A tryptophan on a β-strand stands out among the mostly helical residues of the binding site on the target, a DUF1654 domain-containing protein from Gammaproteobacteria. The binder is an antibody Fv, numbered sequentially along its heavy and light chains. Every structure and binding outcome here is computed, not measured.

Target: MSAQFKAAASYQQLSRRIQQQIARARDREQFAVTVYRFDEDDPAAWERMLGEFEELDYVSVSRVGVAEALITWNAAEAEAAS

Starting design: VH: EVQLVQSGAEVKKPGASVKVSCKASGYDITTYEHHWVRQAPGQGLEWIGGIHLLLEIIYYRRKFQGRVTMTADTSTSTVYMELSSLRSEDTAVYYCARESGLFRGGKNALDYWGQGTLVTVSS VL: DVQVTQSPSSLSASVGDRVTITCRSSQSLLDSKKKNRFSWYLHKPGKAPQLLIYDATTRASGVPDRFSGSGSGTDFTLTISSLQPEDFATYYCLQKGGMPWTFGQGTKVEIK

Backbone model:
């Protein structure tokens, strides 16, 4: 399996895992998840995933370790200035 | 194949409400933002607001706040916009659009649009 | 609010002409990852708007090579290198660098 294909597969697995964590947090009315990079996860896929959350205006990412991050978001209506 | 198919044209009287639907196919609506944009006759495009279903983030442009509600039904892959207390200046074509979302590299663009829904407000 | 001023408001051109449309933002649209929160759209009456360029310079999938975007920060340009019959439309820029998101006023490109 090429490195490029292995990295893409790792990204998909990481994405699925994090989506399930967020869905469970929502079901419990929680607006935070702690996510982990496992040994089998590609480090580049991990950094790409955290970067995507960091680009969202209503989301905060706290990197509490090299393989651990706290993602929090605000489930509130935004009001545009005008 | 990504598609957004909107409900048909509506004719409404002032003071009424309208609810426009936008049925998505070819992707999971929960990981994308969906936005509503309108164009009144002879005018440019105007952003109304957007919603991210997975994160439950909703935002409305201030001029519409209090009159607009955005919702979705994940079981039917449909997003909705409801606009109440209609006025003649709300006559416009209303578009839904998808922004490339989380788990897709994050994007600053509305990459797929519905065909538009004409809402006419007249007495 | 972030202001986006698009020019010209309209132009007349012939098939084969080079067309240039500009947008200027009242504040920088460059984010912390050095991406511009800026895009270009094409809109024909009776049709949905179509994404042409995102991140200021990146062509969307299926958009012909004659469309190119340039600029960064506050000044952005859409260029059509050789106008085709299907390119007669109204063009809009969109800024997403600040809320509310705002479109330029539009540039109507008409056949001469």
């Amino acid at each position: 399996m090429s490195a490029q294909f292995k990295a893409a597969a790792s990204y998909q697995q990481l994405s699925r895992r994090i989506q399930q964590q967020i869905a469970r947090a929502r079901d419990r009315e929680q607006f935070a998840v702690t996510v982990y990079r496992f040994d089998e996860d590609d480090p580049a896929a991990w950094e790409r995933m955290l970067g995507e959350f960091e680009e969202l205006d209503y989301v905060s990412v706290s990197r509490v370790g090299v393989a651990e991050a706290l993602i929090t978001w605000n489930a509130a209506e935004a009001e545009a200035a005008s | 194949e990504v598609q957004l198919v909107q409900s048909g044209a509506e004719v409404k009287k002032p003071g009424a409400s309208v609810k426009v639907s936008c049925k998505a196919s070819g992707y999971d609506i929960t990981t994308y933002e969906h936005h509503w944009v309108r164009q009144a006759p002879g005018q440019g495009l105007e952003w109304i607001g957007g919603i991210h279903l997975l994160l439950e983030i909703i935002y409305y442009r201030r001029k519409f706040q209090g009159r607009v509600t955005m919702t979705a039904d994940t079981s039917t892959s449909t997003v909705y916009m409801e606009l109440s207390s209609l006025r003649s200046e709300d006559t416009a074509v209303y578009y839904c659009a998808r922004e490339s979302g989380l788990f897709r590299g994050g994007k600053n663009a509305l990459d797929y649009w519905g065909q538009g829904t004409l809402v006419t407000v007249s007495s | 609010d972030v202001q986006v001023t698009q020019s010209p408001s309209s132009l007349s051109a012939s098939v084969g002409d080079r067309v240039t449309i500009t947008c200027r933002s009242s504040q920088s649209l460059l984010d912390s990852k050095k991406k511009n929160r800026f895009s270009w759209y094409l809109h024909k009456p009776g049709k949905a708007p179509q994404l042409l360029i995102y991140d200021a310079t990146t062509r969307a999938s299926g958009v012909p090579d004659r469309f190119s975007g340039s600029g960064s920060g506050t000044d952005f340009t859409l260029t059509i290198s050789s106008l085709q019959p299907e390119d007669f439309a109204t063009y809009y820029c969109l800024q997403k660098g600040g809320m509310p998101w705002t479109f330029g006023q539009g540039t109507k490109v008409e056949i001469k």

Step 1 makes the swap heavy L55→F in CDR-H2, where the leucine rests against target I22 and W73. The swap is predicted to boost binding and becomes the current lead. The phenylalanine loses a backbone hydrogen bond to target W73, but keeps both packing partners and adds target F53, L56 and V59. The larger ring probably fills this hydrophobic pocket more completely.

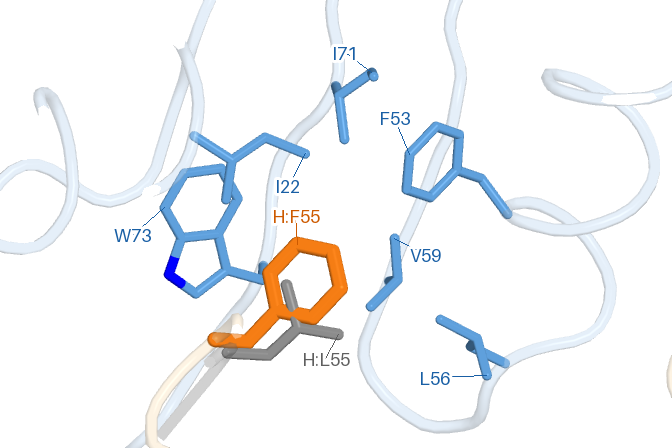
Heavy L55→F, with the old side chain gray, the new one orange, and target I22, F53, L56, V59, I71 and W73 blue. Here and below, any dashes link polar atoms that lie close in one sampled model; only those that persist from model to model count as bonds in the text.

Step 2, heavy Y59→E, replaces a CDR-H2 tyrosine lying against target Y58 and A78. Predicted binding diminishes, so the tyrosine stays. The glutamate only grazes target Y58, suggesting that a small charged group cannot replace the ring's packing surface.

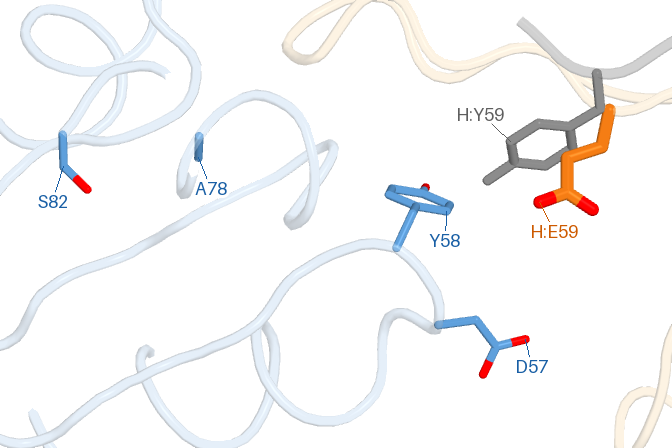
Heavy Y59→E beside target D57, Y58, A78 and S82.

Step 3 tries heavy N108→F in CDR-H3, where the asparagine just brushes target E55. This is predicted to boost binding and is kept. The ring meets target E52, E55 and L56, and nearby loop residues gain backbone hydrogen bonds to target Y11 and E52. It likely covers the leucine and the nonpolar stems of the glutamates while steadying the loop.

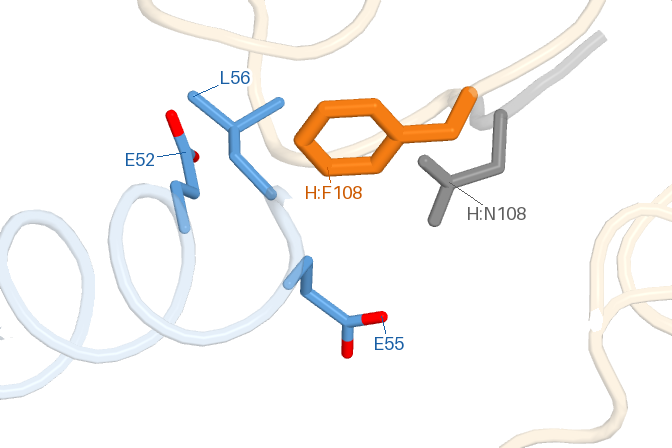
Heavy N108→F near target E52, E55 and L56, with the old binder overlaid on the new pose.

Step 4 combines heavy T31→I + L54→D + L102→F + F108→M. Heavy T31 touches target Q19, heavy L54 meets target I22 and A23, and the CDR-H3 pair shares target E52 and L56. The set is predicted to diminish binding sharply and is dropped. No reliable pose emerges. A charge beside target I22 or the loss of the heavy F108 ring could be costly, but neither is tested alone.

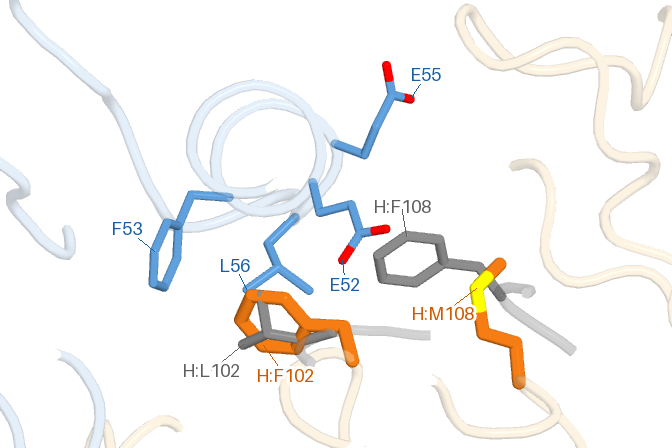
Heavy L102→F + F108→M with target E52, F53, E55 and L56.

Step 5 pairs heavy L54→W + F103→V. The leucine sits on target I22 and A23, and the CDR-H3 phenylalanine spans target S15, Q19, M49 and F53. Modelled binding diminishes greatly, and the current lead stands. The new contacts are uncertain; tryptophan may be too bulky, valine too short, or both.

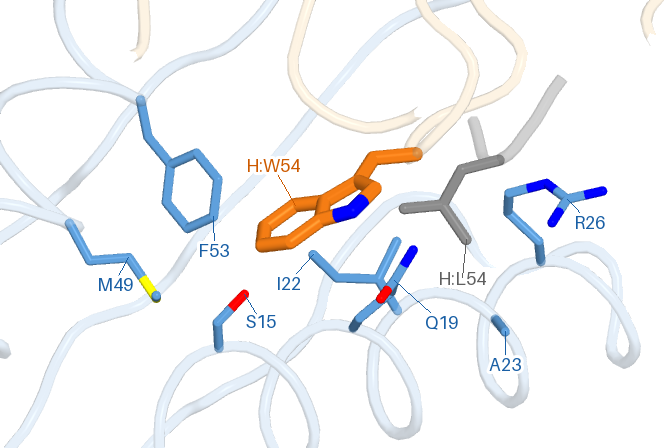
Heavy L54→W with target residues including Q19, I22, A23 and R26.

Step 6, heavy F55→Y, adds a hydroxyl to the ring now lying among target I22, F53, Y58, V59 and W73. It is predicted to diminish binding steeply and is discarded. The binder cannot be placed reliably, plausibly because the hydroxyl crowds the pocket or would be buried without a hydrogen-bond partner.

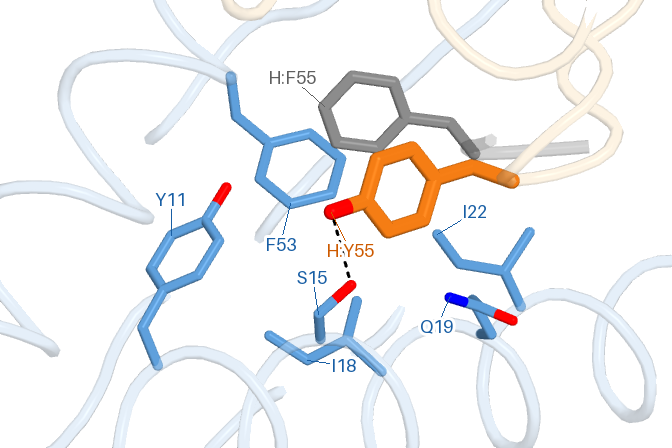
Heavy F55→Y with target Y11, S15, I18, Q19, I22 and F53, the old binder overlaid on the new pose.

Step 7 makes heavy T31→I + E33→Q + H52→F + light P100→V. Heavy T31 touches target Q19, heavy E33 packs and hydrogen-bonds with target Y58, heavy H52 skims that tyrosine, and light P100 meets target A80. Predicted binding diminishes, and none is kept. Heavy I31 retains its contact, heavy Q33 keeps only the hydrogen bond, and light V100 merely brushes target A81. Heavy F52 reaches target L56 and Y58, while heavy Y59 loses the latter. Rearranged packing around this tyrosine may contribute, though no single swap can be blamed.

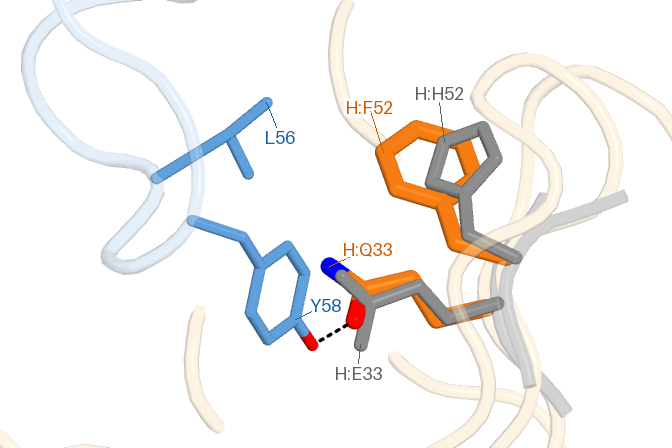
Heavy E33→Q + H52→F beside target L56 and Y58.

Step 8, heavy E99→L, alters a CDR-H3 residue with no lasting target contact. Predicted binding is essentially unchanged, and the glutamate stays. The leucine also fails to engage the target, which may explain the indifference.

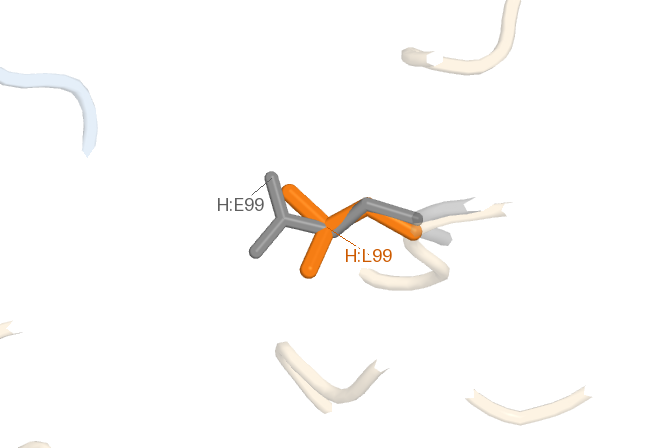
Heavy E99→L, with no target residue near enough to show.

Step 9 joins heavy H52→L + I58→R in CDR-H2. The histidine skims target Y58, and the isoleucine has no regular partner. The pair is predicted to boost binding and enters the current lead. Heavy L52 settles on target L56, while heavy R58 lies against target E77 and forms a main-chain hydrogen bond with target A78. These gains may outweigh a lost salt bridge between heavy E56 and target R26, but the credit cannot be divided.

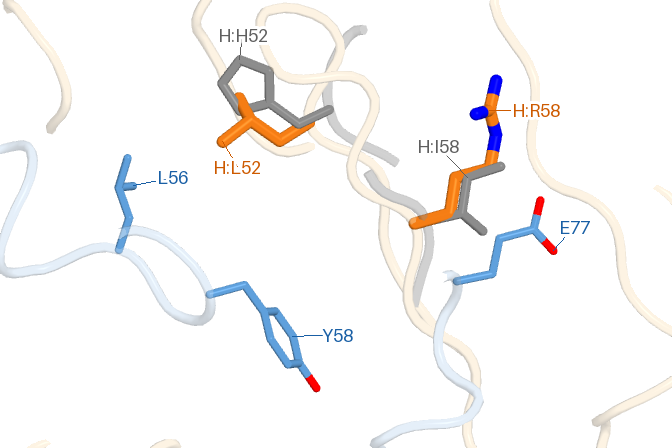
Heavy H52→L + I58→R with target L56, Y58 and E77.

Step 10 tests heavy L53→E + L54→I + light K33→Y + M99→W. Both leucines make backbone hydrogen bonds to target R26, and heavy L54 also touches target I22. Light K33 forms a salt bridge with target E54, and light M99 covers target D57 and Y58. The combination is predicted to diminish binding strongly and is set aside. Heavy E53 gains a salt bridge to target R26, light Y33 hydrogen-bonds to target E54 and R63, and light W99 meets target Y58 and A81. These reasonable-looking contacts do not explain the drop, although the leucines' backbone bonds and the lysine's salt bridge are gone.

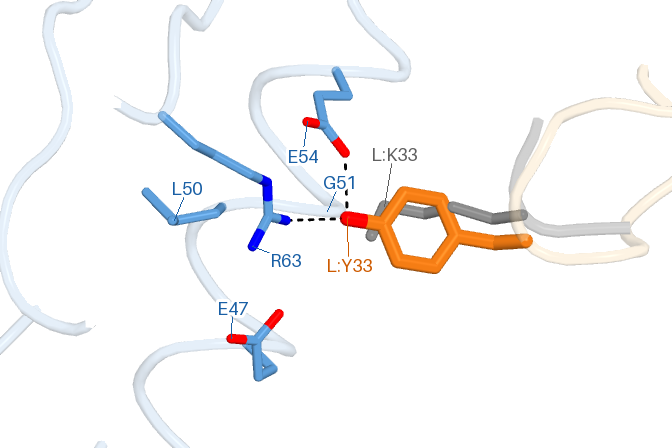
Light K33→Y near target G51, E54 and R63, with the old binder overlaid on the new pose.

Step 11 brings heavy D28→N + I57→L + light K34→R + T58→N. Of these, only heavy I57 consistently touches the target, at Y58. Predicted binding gets a boost, and all four are carried forward. Heavy L57 shifts to target A75, the other three remain unengaged, and heavy R58 and Q65 hydrogen-bond to the backbone of target E79. Better seating against the target's C-terminal stretch is a possible reason, though no swap is isolated.

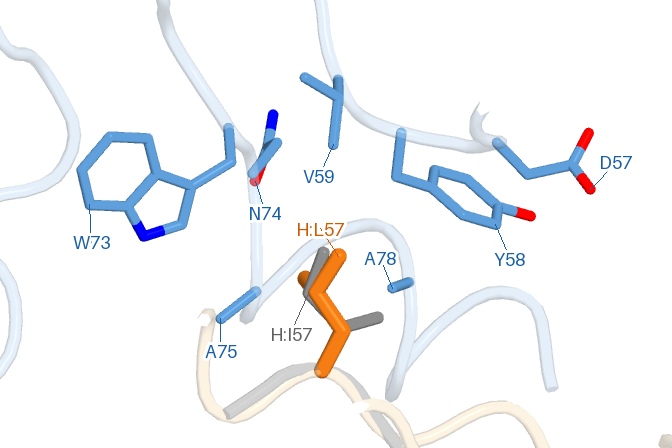
Heavy I57→L among target Y58, W73, N74, A75 and A78.

Step 12, light A56→I, changes a CDR-L2 alanine that has no stable hold on the target. Computed binding stays about level, and the swap is not adopted. The isoleucine finds no partner either, and contact shifts elsewhere appear to cancel.

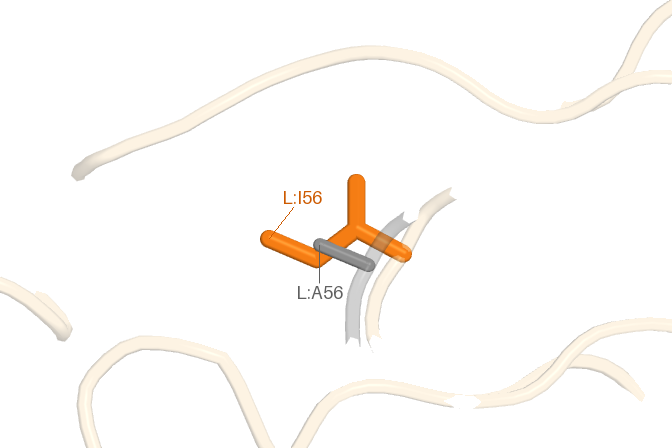
Light A56→I, with no target residue within drawing range.

Step 13 combines heavy E33→D + F55→W + G105→P + light R37→Y. Heavy E33 grazes target L56, heavy F55 fills the pocket, the heavy G105 backbone bonds to target E52, and light R37 forms salt bridges with target E55 and D57. The set is predicted to diminish binding severely and is rejected. Without a dependable pose, the causes are conjecture: tryptophan may overfill the pocket, proline lacks a backbone NH to donate, and tyrosine cannot replace arginine's charge.

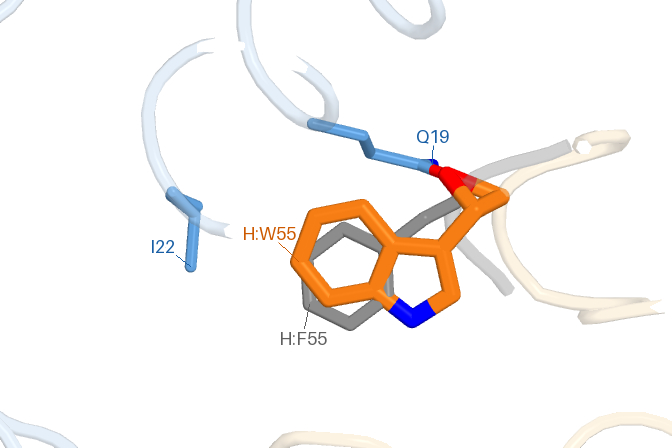
Heavy F55→W with target Q19 and I22, the old binder overlaid on the new pose.

Step 14 makes light P100→V alone, at a CDR-L3 proline that has no persistent target contact in the current lead. Predicted binding diminishes sharply, so the proline remains. The valine is equally unengaged, yet heavy Y59 loses target Y58 and A78, and heavy L102 loses target E52. The proline probably shapes a loop that supports the heavy chain; heavy Y59 also loses target Y58 in step 7, which includes this swap.

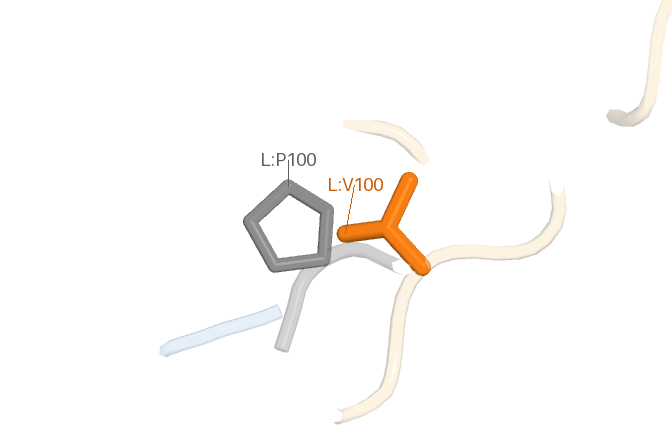
Light P100→V, with no target residue close enough to appear.

Step 15 pairs light G98→D + M99→A in CDR-L3. The glycine has no steady partner, while the methionine lies over target D57 and Y58. The pair is predicted to diminish binding and is left out. Neither new residue engages the target, and light R37 loses its salt bridge to target E55. Lost packing, added negative charge near an acidic surface, or both may be responsible.

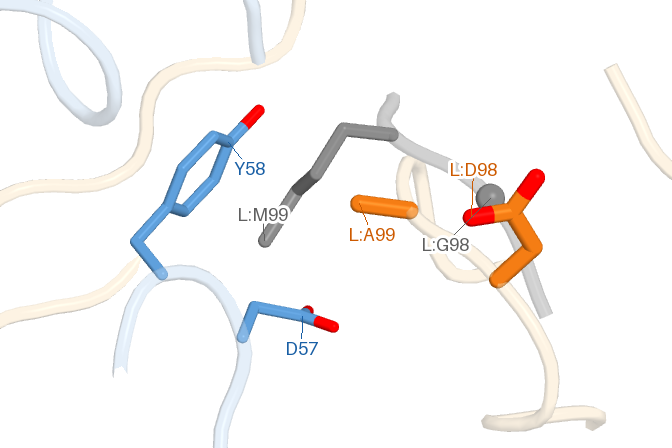
Light G98→D + M99→A beside target D57 and Y58.

The best design overall is that of step 11, carrying heavy D28→N + H52→L + L55→F + I57→L + I58→R + N108→F + light K34→R + T58→N. Its interface is confidently modelled, and it is predicted to bind far better than the start.

Final design: VH: EVQLVQSGAEVKKPGASVKVSCKASGYNITTYEHHWVRQAPGQGLEWIGGILLLFELRYYRRKFQGRVTMTADTSTSTVYMELSSLRSEDTAVYYCARESGLFRGGKFALDYWGQGTLVTVSS VL: DVQVTQSPSSLSASVGDRVTITCRSSQSLLDSKRKNRFSWYLHKPGKAPQLLIYDATNRASGVPDRFSGSGSGTDFTLTISSLQPEDFATYYCLQKGGMPWTFGQGTKVEIK

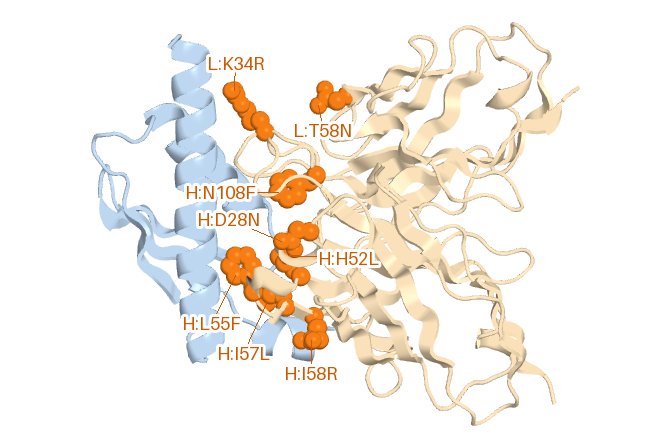
The final complex, with the target pale blue, the binder pale orange and the changed side chains as orange spheres.

The predictions favor a closely fitted hydrophobic core: phenylalanine at heavy 55 among target I22, F53, L56, V59 and W73, and another at heavy 108 over target E52, E55 and L56. Around them they favor an aromatic heavy Y59 against target Y58 and, on evidence from combined swaps only, leucines at heavy 52, 54, 57 and 102, heavy R58 and F103, and light M99. At the rim, the heavy G105 and G106 backbones bond to target E52, while basic light K33, K35 and R37 complement target E54, E55 and D57. The predictions disfavor a hydroxyl on the heavy 55 ring, an acid at heavy 59, and valine in place of light P100, a residue that appears to matter without steadily touching the target.